# Minibinder mutations against a bacterial oxidoreductase

The target was a bacterial NADP-dependent oxidoreductase domain-containing protein, and the sequence used may represent a single domain of it.

Target sequence: MSRRHPDASVSLGLGLLSIGRAWGYRQGEPPPVRDALDLLDHAVARGIRFFDTAPAYAASEQIFGHFLKSQGADAAKLTVSTKMGEHWDADRQSGFVDHSYEALCRSLDRSLELLGRIDVLQIHKATVEALASKDVARAIDYARSTGITKIGASIADLGAARMACGSGWFSHIQFPYNRLSEALEPAFGMARQARMTVLVNRPFAMGQLIHDASADAADALPEALGFVLRQPFKGVILTGTRSKRHLDESVAAFEQATQAGPRS

Starting binder, 86 residues: SEKLENFKKFLERIIELLKKYIKEGGDEEDKELAEKLKEKFMELLEKFQENRGYMIVFVDFLEKNGFDAPKVFKLMIKLIEKEEKF

Structure prediction before any mutation:
């Protein structure tokens, strides 16, 4: 039975890659912190409650931490999700993967310092090899000792999805899914059977699904979100932007897509 | 705990797939691994009472019994995929 308002099974969230990284030759100039904070404030005003960041997103955790502090007691209404296992090298301006116990713990300690609170901690780049790693298992135990109870896996292949969903080790799983990239479609069923929360990223294929800005653009966003919403999951569709206008468009498209109901 | 119970159910499923593979499978090296894993997973189920990070308990168990954990995970994936038929 469809509901007139979005139900609690799937919500729209914000991925914070876009506020953390510089762009092009102009990419050596990150957006002003004031503009990033304004976008975050606008997202909350539009009803966004789930925020997904990572150490690999450069300044993203630091900016979001500052925002959380500015929210005072209202910060408790937000869900803070971050990751460990892919980290940022500021000198090289690039991410790198390191699943060693020491790197994971150092990354988590830094994330806790910057954010103050983590509601969901994900293993970033969680391959089968990472999931089979004693170092990762030890780092998860360390994370629990700091009070974090919701552990997730951000995966990119079905083997990793099977292990994450079948093991009972994780409460959350994140993966890309869109009309141009359907390879991980079976993971929705695996996660549902395991009663896990799903975080879907790249619903617009990094913009490819909305590239045509002519008459098709008005339908492209709701159709892209509708494609994801047809899958049987509980969780969050993560969108990303630096622009309040694009965020408004995504929110409106999500509302439209959730009101369309299932295809006959 | 629900997570512990889900992990036990997962192991029980894997044990049944290992039994089937031993009976019907082709690759002799994988059959030898499957026999050893079946025996050890049945032992693990009997004594598994850990309420802390059972992920580290499982990986540590594999290593202490001389298994290559990534290879075991890959075999487990292979068995599940064969059973499910795409």
């Amino acid at each position: 039975m469809s509901r007139r308002h979005p139900d609690a099974s799937v919500s729209l969230g914000l991925g914070l890659l876009s506020i953390g990284r510089a762009w092009g030759y102009r990419q050596g100039e990150p957006p002003p912190v004031r503009d990033a904070l304004d976008l975050l404030d606008h997202a909350v005003a539009r009803g966004i409650r789930f925020f997904d960041t990572a150490p690999a997103y450069a300044a993203s955790e630091q900016i979001f931490g500052h925002f959380l502090k500015s929210q005072g007691a209202d910060a408790a209404k937000l869900t803070v999700s971050t990751k460990m296992g892919e980290h940022w090298d500021a000198d090289r301006q690039s991410g790198f993967v390191d699943h060693s116990y020491e790197a994971l713990c150092r990354s988590l300690d830094r994330s806790l310092e910057l954010l103050g609170r983590i509601d969901v901690l994900q293993i970033h780049k969680a391959t089968v090899e990472a999931l089979a790693s004693k170092d990762v298992a030890r780092a998860i135990d360390y994370a629990r000792s700091t009070g974090i109870t919701k552990i997730g896996a951000s995966i990119a292949d079905l083997g990793a999805a099977r292990m994450a969903c079948g093991s009972g080790w994780f409460s959350h799983i994140q993966f890309p899914y869109n009309r141009l990239s359907e390879a991980l479609e079976p993971a929705f069923g695996m996660a549902r059977q395991a009663r896990m929360t799903v975080l879907v990223n790249r619903p617009f294929a990094m913009g490819q699904l909305i590239h045509d800005a002519s008459a098709d653009a008005a339908d492209a966003l709701p159709e892209a979100l509708g494609f994801v919403l047809r899958q049987p999951f509980k969780g969050v569709i993560l969108t990303g932007t630096r622009s309040k206008r694009h965020l408004d468009e995504s929110v409106a498209a999500f509302e439209q897509a959730t009101q369309a109901g299932p295809r006959s | 705990s629900e997570k512990l119970e889900n992990f036990k159910k997962f192991l029980e499923r894997i044990i049944e797939l290992l039994k089937k593979y031993i009976k019907e499978g082709g690759d002799e090296e994988d059959k030898e691994l499957a026999e050893k894993l079946k025996e050890k997973f049945m032992e693990l189920l009997e004594k598994f009472q850990e309420n802390r990070g059972y992920m580290i308990v499982f990986v540590d168990f594999l290593e202490k019994n001389g298994f290559d954990a990534p290879k075991v995970f890959k075999l487990m994936i292979k068995l599940i995929e064969k059973e499910e038929k795409f």

The site spanned several target helices and neighboring loops. A largely nonpolar patch, including target V128, L131, A132, A137, M163 and W169, was bordered by charged side chains such as E129, K134, R162 and R195. The binder met it with helices 1, 3 and 4.

All structures and binding effects described here were computed, and none was measured in a laboratory. Each design was made from the running best and compared with it, beginning with the starting binder.

## Helices 3 and 4 across the patch

The first design carried K74→A in helix 4, where the lysine had formed a salt bridge with target E129. This variant was predicted to bind the target worse. No reliable pose emerged, so its contacts could not be read. Alanine cannot pair with a carboxylate, and losing that pairing was a plausible cause.

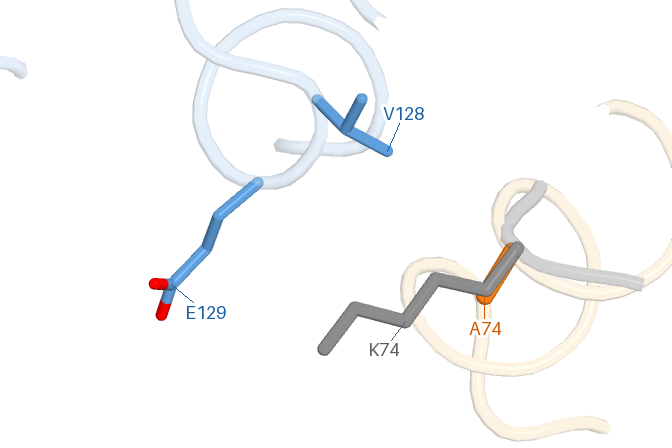
K74→A near target V128 and E129, with the old side chain in gray, the new one in orange and target residues in blue. The close-ups each come from a single predicted structure, whose polar contacts are dashed; only those that persist from model to model count as bonds in the text.

F58→H replaced a helix 3 phenylalanine that rested against target W169. If this mutation was introduced, binding was expected to weaken. The binder could not be placed with confidence. Histidine is smaller and more polar than phenylalanine, and probably made a poorer partner for the tryptophan ring.

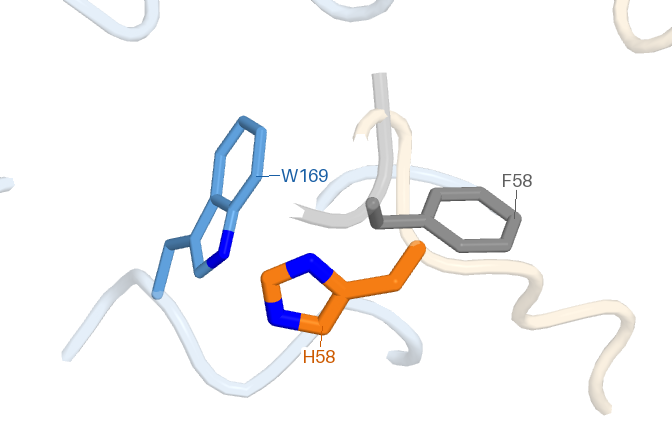
F58→H beside target W169.

Binder M76, in helix 4, lay against target M163. For M76→S, the model expected binding to fall. Again the pose was uncertain. A short, polar serine presumably could not supply the nonpolar surface that one methionine had offered the other. The starting binder remained the running best.

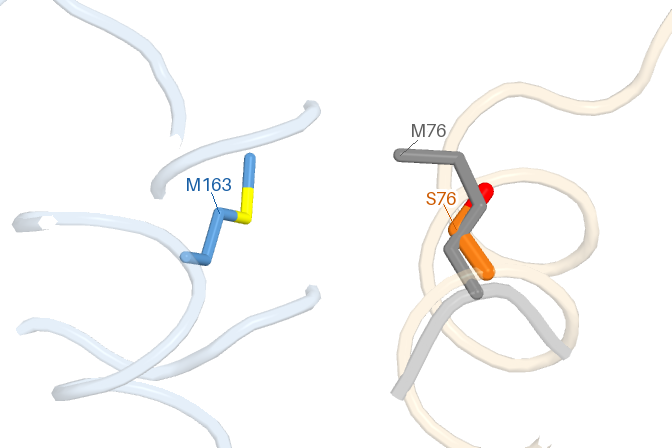
M76→S beside target M163.

## The entrance to helix 3

R52→P changed a loop residue just ahead of helix 3 that had no consistent contact with the target. In the predictions, this mutation seemed favorable to binding, and it was carried forward. The proline only grazed target W169. Binder Y54 gained contact with target R144, while binder F7 left target S167 and W169, and binder M55 left target I140. These exchanges did not clearly explain the gain, though proline may have stiffened the loop in a useful shape.

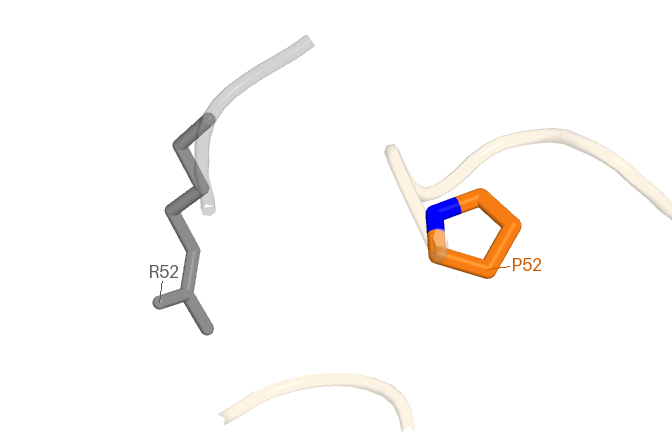
R52→P, with the old binder laid onto the new pose and no target residue close enough to draw.

Next came M55→H in helix 3, where the methionine sat among target L131, V136, A137 and W169. With histidine in place, the modelled binder appeared to outbind the running best by a wide margin, and replaced it. H55 still packed against target L131, A137 and W169, and added a hydrogen bond to the L131 backbone. Elsewhere, binder F10 reached target S167 and binder Y54 lost target R144. The likely lesson was that this nonpolar pocket held a polar backbone group, which histidine could engage while its ring filled the space.

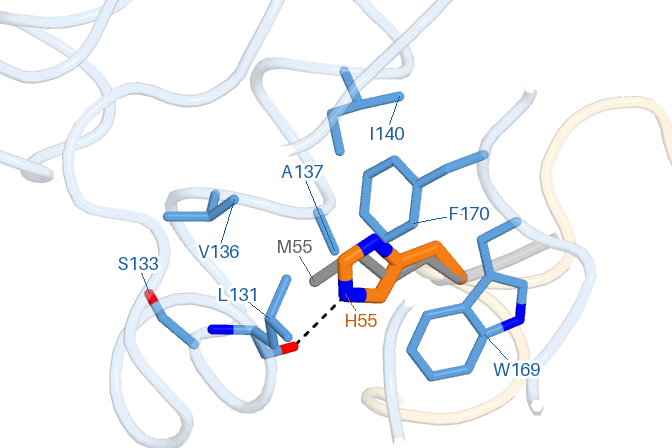
M55→H among target L131, V136, A137, I140 and W169.

## Helix 1, helix 4 and the loops

N6→Q lengthened a helix 1 side chain that just brushed target G168. The variant was predicted to bind about equally well and was not kept. Q6 hydrogen-bonded to the backbone of target C165 and lay against G168 and A194. Binder K3 also met target G168 and moved away from the like charge of target R144. Such contacts at the rim may have gained little over contact with water.

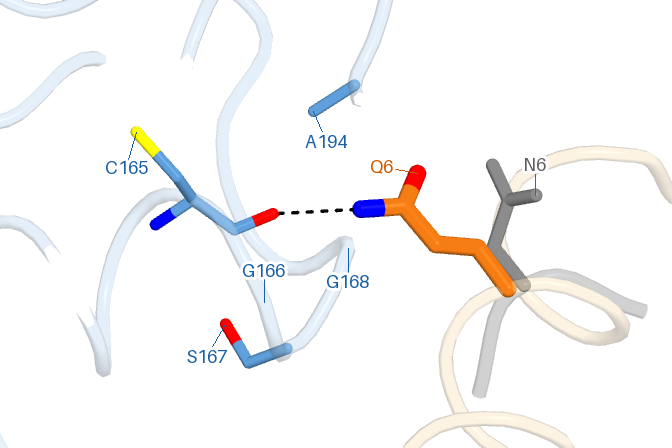
N6→Q near target C165, G166, G168 and A194.

F73→R altered the helix 4 residue that covered target V128, L131, A132, M163 and W169. Once arginine was introduced, binding was expected to weaken sharply. No dependable pose was found. The mutation probably both removed a central aromatic anchor and forced a charge onto a surface that offered little to replace its surrounding water.

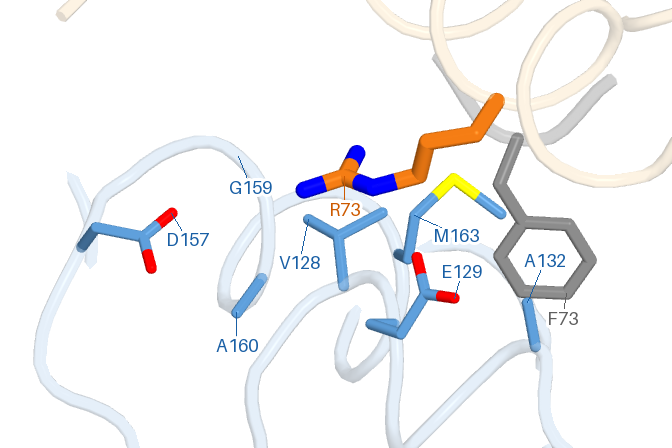
F73→R laid onto the earlier design's pose, near target V128, E129, A132 and M163.

Binder L18, in helix 1, made no lasting contact with the target. For L18→A, the model expected binding to fall steeply. The alanine did not engage the target either, but the pose shifted. Binder E2 lost its salt bridge with target R195 and binder F10 left target M163, while binder H55 and I56 picked up target S167 and W169, respectively. The leucine may have supported the binder's own helix packing, and through it the shape of the binding face.

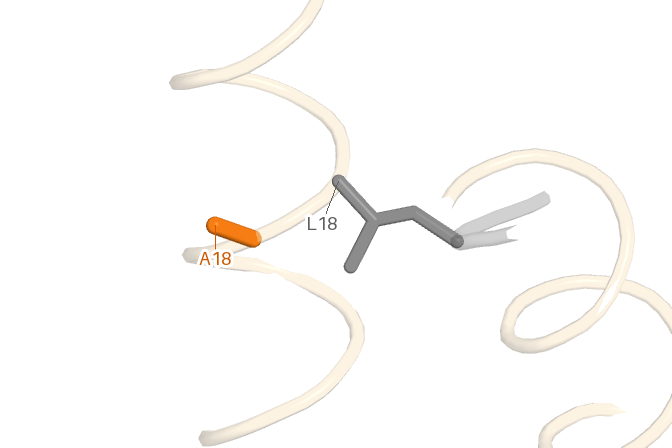
L18→A, with the old binder laid onto the new pose and no target residue near enough to show.

K85→Q removed a charge from the binder's tail, which at this position had no regular target partner. It seemed inconsequential for predicted binding and was left behind. The glutamine also stayed clear of the target, which probably explained the indifference.

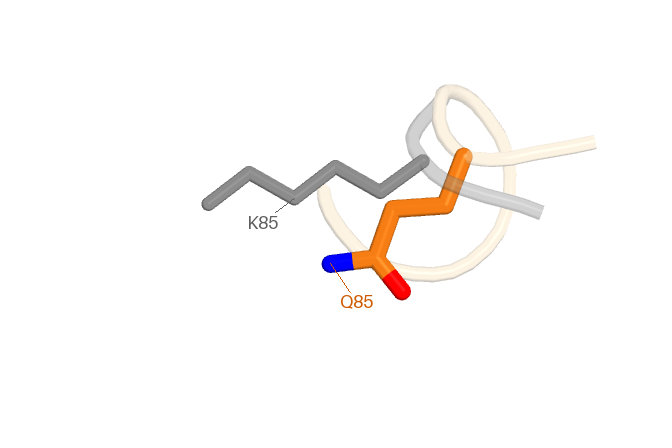
K85→Q, with no target residue in range to be drawn.

## Binder residues facing target R144 and G168

One design combined K3→R in helix 1 with G53→N in the loop before helix 3. K3 had been near the like charge of target R144, and G53 had lightly touched target D141 and R144. With both in place, the binder appeared to outbind the running best in the predictions, and both were carried forward. R3 had no persistent target contact, N53 hydrogen-bonded to the backbone of target A137, and binder I56 lost contact with target D141. The new bond or reduced repulsion could have helped, but neither mutation was tested alone.

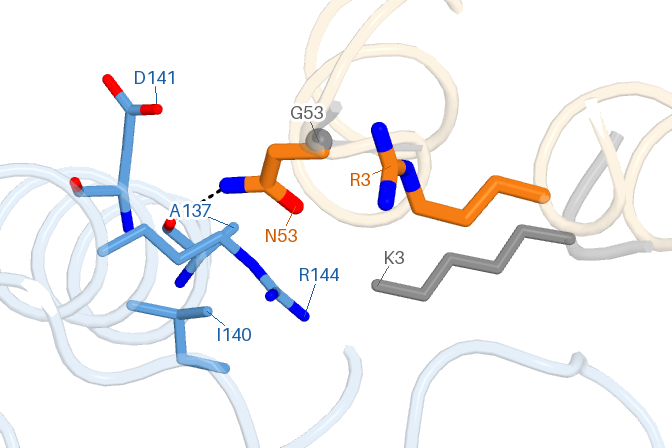
G53→N and K3→R, with target A137, I140, D141 and R144.

N6→Q was then tried in this background, where the asparagine had no stable hold on the target. The variant was again predicted to bind about equally well and was not adopted. Q6 rested on target G168, apparently too peripheral a contact to matter.

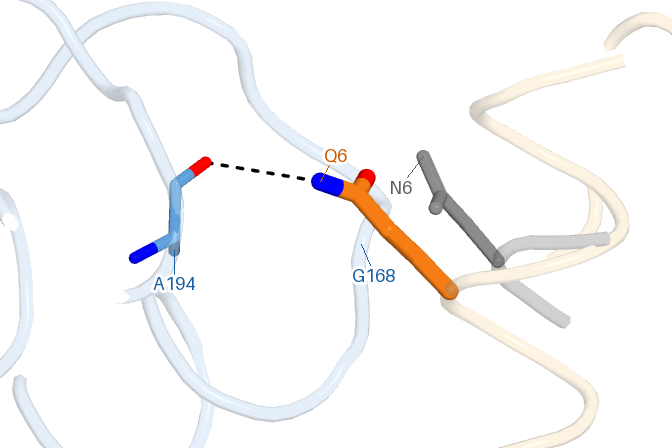
N6→Q near target G168 and A194.

P52→W and H55→L were made together. The proline had skimmed target R144, while the histidine bonded to the target L131 backbone and packed against L131, A137 and W169. If the pair was introduced, binding was expected to become much weaker. The pose could not be resolved with confidence. Leucine cannot make the side-chain hydrogen bond, and tryptophan may have disturbed the loop, but their shares of the loss could not be separated.

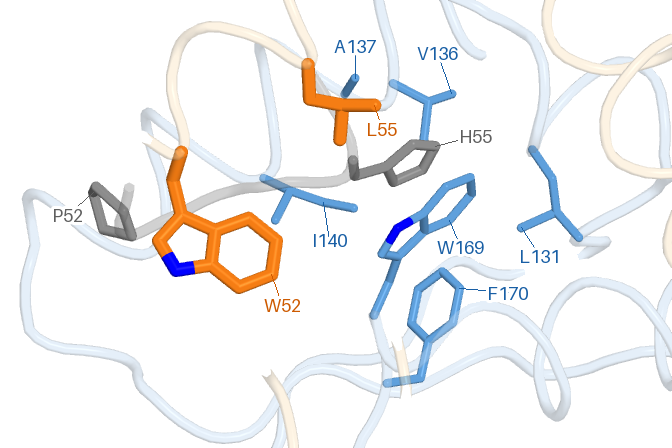
H55→L and P52→W laid onto the earlier design's pose, near target L131, A137, I140 and W169.

## The edges of helices 3 and 4

Another design combined Y54→L and V59→I in helix 3 with P70→V and I80→L in helix 4. Y54 had grazed target W169, V59 had lain on target A132 and K134, P70 had rested on target A132, and I80 had just reached target R162. For this set, the model expected binding to rise, and it became the running best.

L54 lightly touched target G168 and W169, I59 kept the valine's partners, V70 lay against target E129, and L80 packed more fully on target R162. In helix 1, E2 packed against target R195 and N6 bonded to the target A194 backbone, although R3 came near the like charge of target R144. A closer overall fit was a reasonable inference, with no single mutation earning the credit.

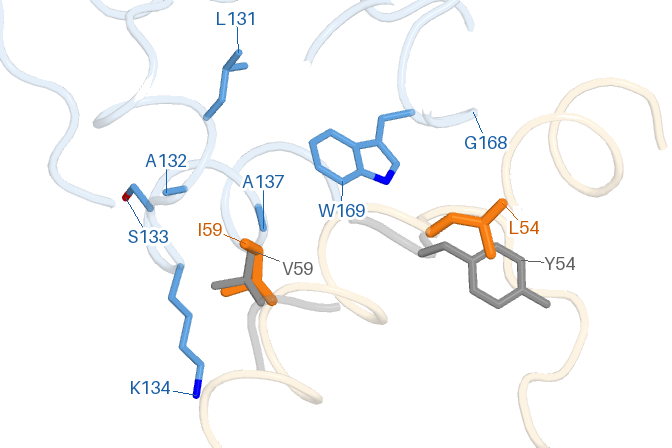
V59→I and Y54→L near target A132, K134, G168 and W169.

P52→Y replaced a proline whose backbone by then hydrogen-bonded to target R144. In the calculations, it seemed strongly unfavorable to binding. Y52 packed on target R144 and binder F7 regained target W169. However, binder E2 lost its packing on target R195, binder N6 its bond to target A194, and binder I56 its contact with target D141. Since proline had also outperformed arginine here, its backbone constraint probably mattered more than side-chain reach.

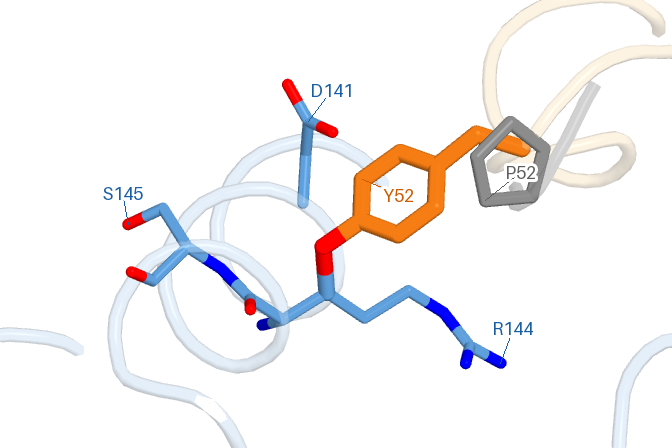
P52→Y near target D141, R144 and S145.

A69→L enlarged a helix 4 residue that sat against target A132. With leucine in place, the modelled binder appeared to match the running best, which was retained. L69 only brushed target A132, and binder P52 gained packing on target R144. The extra bulk seemed to find no pocket to fill.

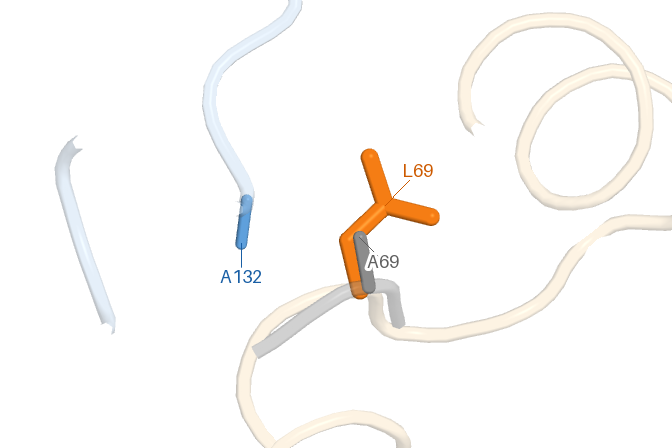
A69→L beside target A132.

N6→Q and A69→L were also combined, replacing an asparagine bonded to the target A194 backbone and the alanine on target A132. This variant was predicted to bind about equally well and was not kept. Q6 packed on target A194 without the hydrogen bond, and L69 stayed on target A132. Binder R3 left target R144 and bonded to the target F170 backbone. These exchanges may have balanced out.

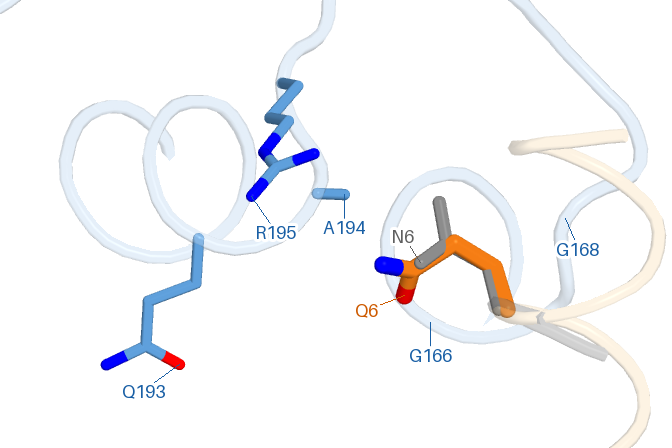
N6→Q near target G168, A194 and R195.

G26→D, at a loop position with no sustained target contact, was paired with A69→L at the contact with target A132. If both were introduced, binding was expected to stay about the same, and neither was adopted. D26 did not engage the target, and L69 lay on target A132. Binder N6 and P52 added packing on target A194 and R144, respectively, apparently too marginal to help.

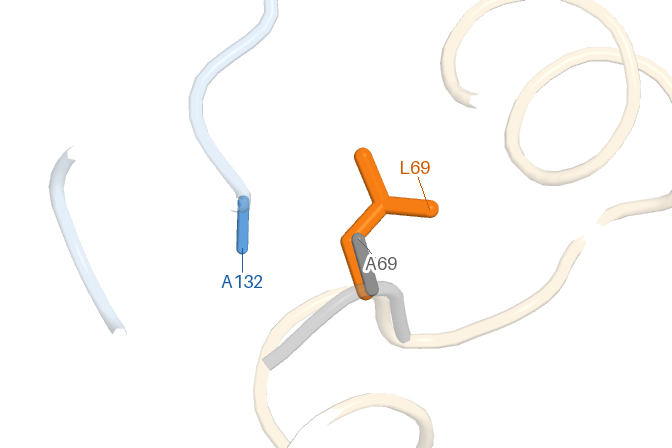
A69→L next to target A132.

## The resulting interface

The best design overall carried K3→R, R52→P, G53→N, Y54→L, M55→H, V59→I, P70→V and I80→L. It was predicted to bind far better than the starting binder, with a confidently modelled interface.

Final sequence: SERLENFKKFLERIIELLKKYIKEGGDEEDKELAEKLKEKFMELLEKFQENPNLHIVFIDFLEKNGFDAVKVFKLMIKLLEKEEKF

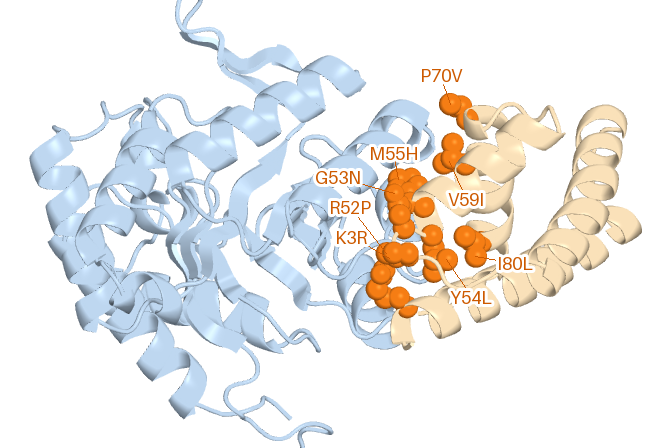
The whole final complex, with the target in pale blue, the binder in pale orange and side chains that differ from the start as orange spheres.

## What the target wanted from a binder

The predictions favored a nonpolar center: phenylalanine at binder position 73 over target V128, L131, A132, M163 and W169, phenylalanine at 58 against target W169, and methionine at 76 against target M163. Binder F10, I56, I59 and I77 extended that surface, though their individual contributions were not isolated. Position 55 did best with histidine, which combined packing with a hydrogen bond to the target L131 backbone. Just before helix 3, the preferred design had proline at 52 and an asparagine at 53 bonded to target A137 and D141.

Around the center, the predictions favored complementary charges. Binder K74 was worth keeping, although its starting salt bridge with target E129 was not evident in the final interface. Binder E2 paired with target R195, D60 and E63 with target K134, and E81 and E84 with target R162, but these acidic residues were never varied.

The changes to avoid, by prediction, were a charge at binder position 73, polar replacements at 58 or 76, a large aromatic in place of P52, and trimming L18, which mattered without touching the target. The substitutions tried at 6, 26, 69 and 85 made little difference to computed binding, even when they added contacts.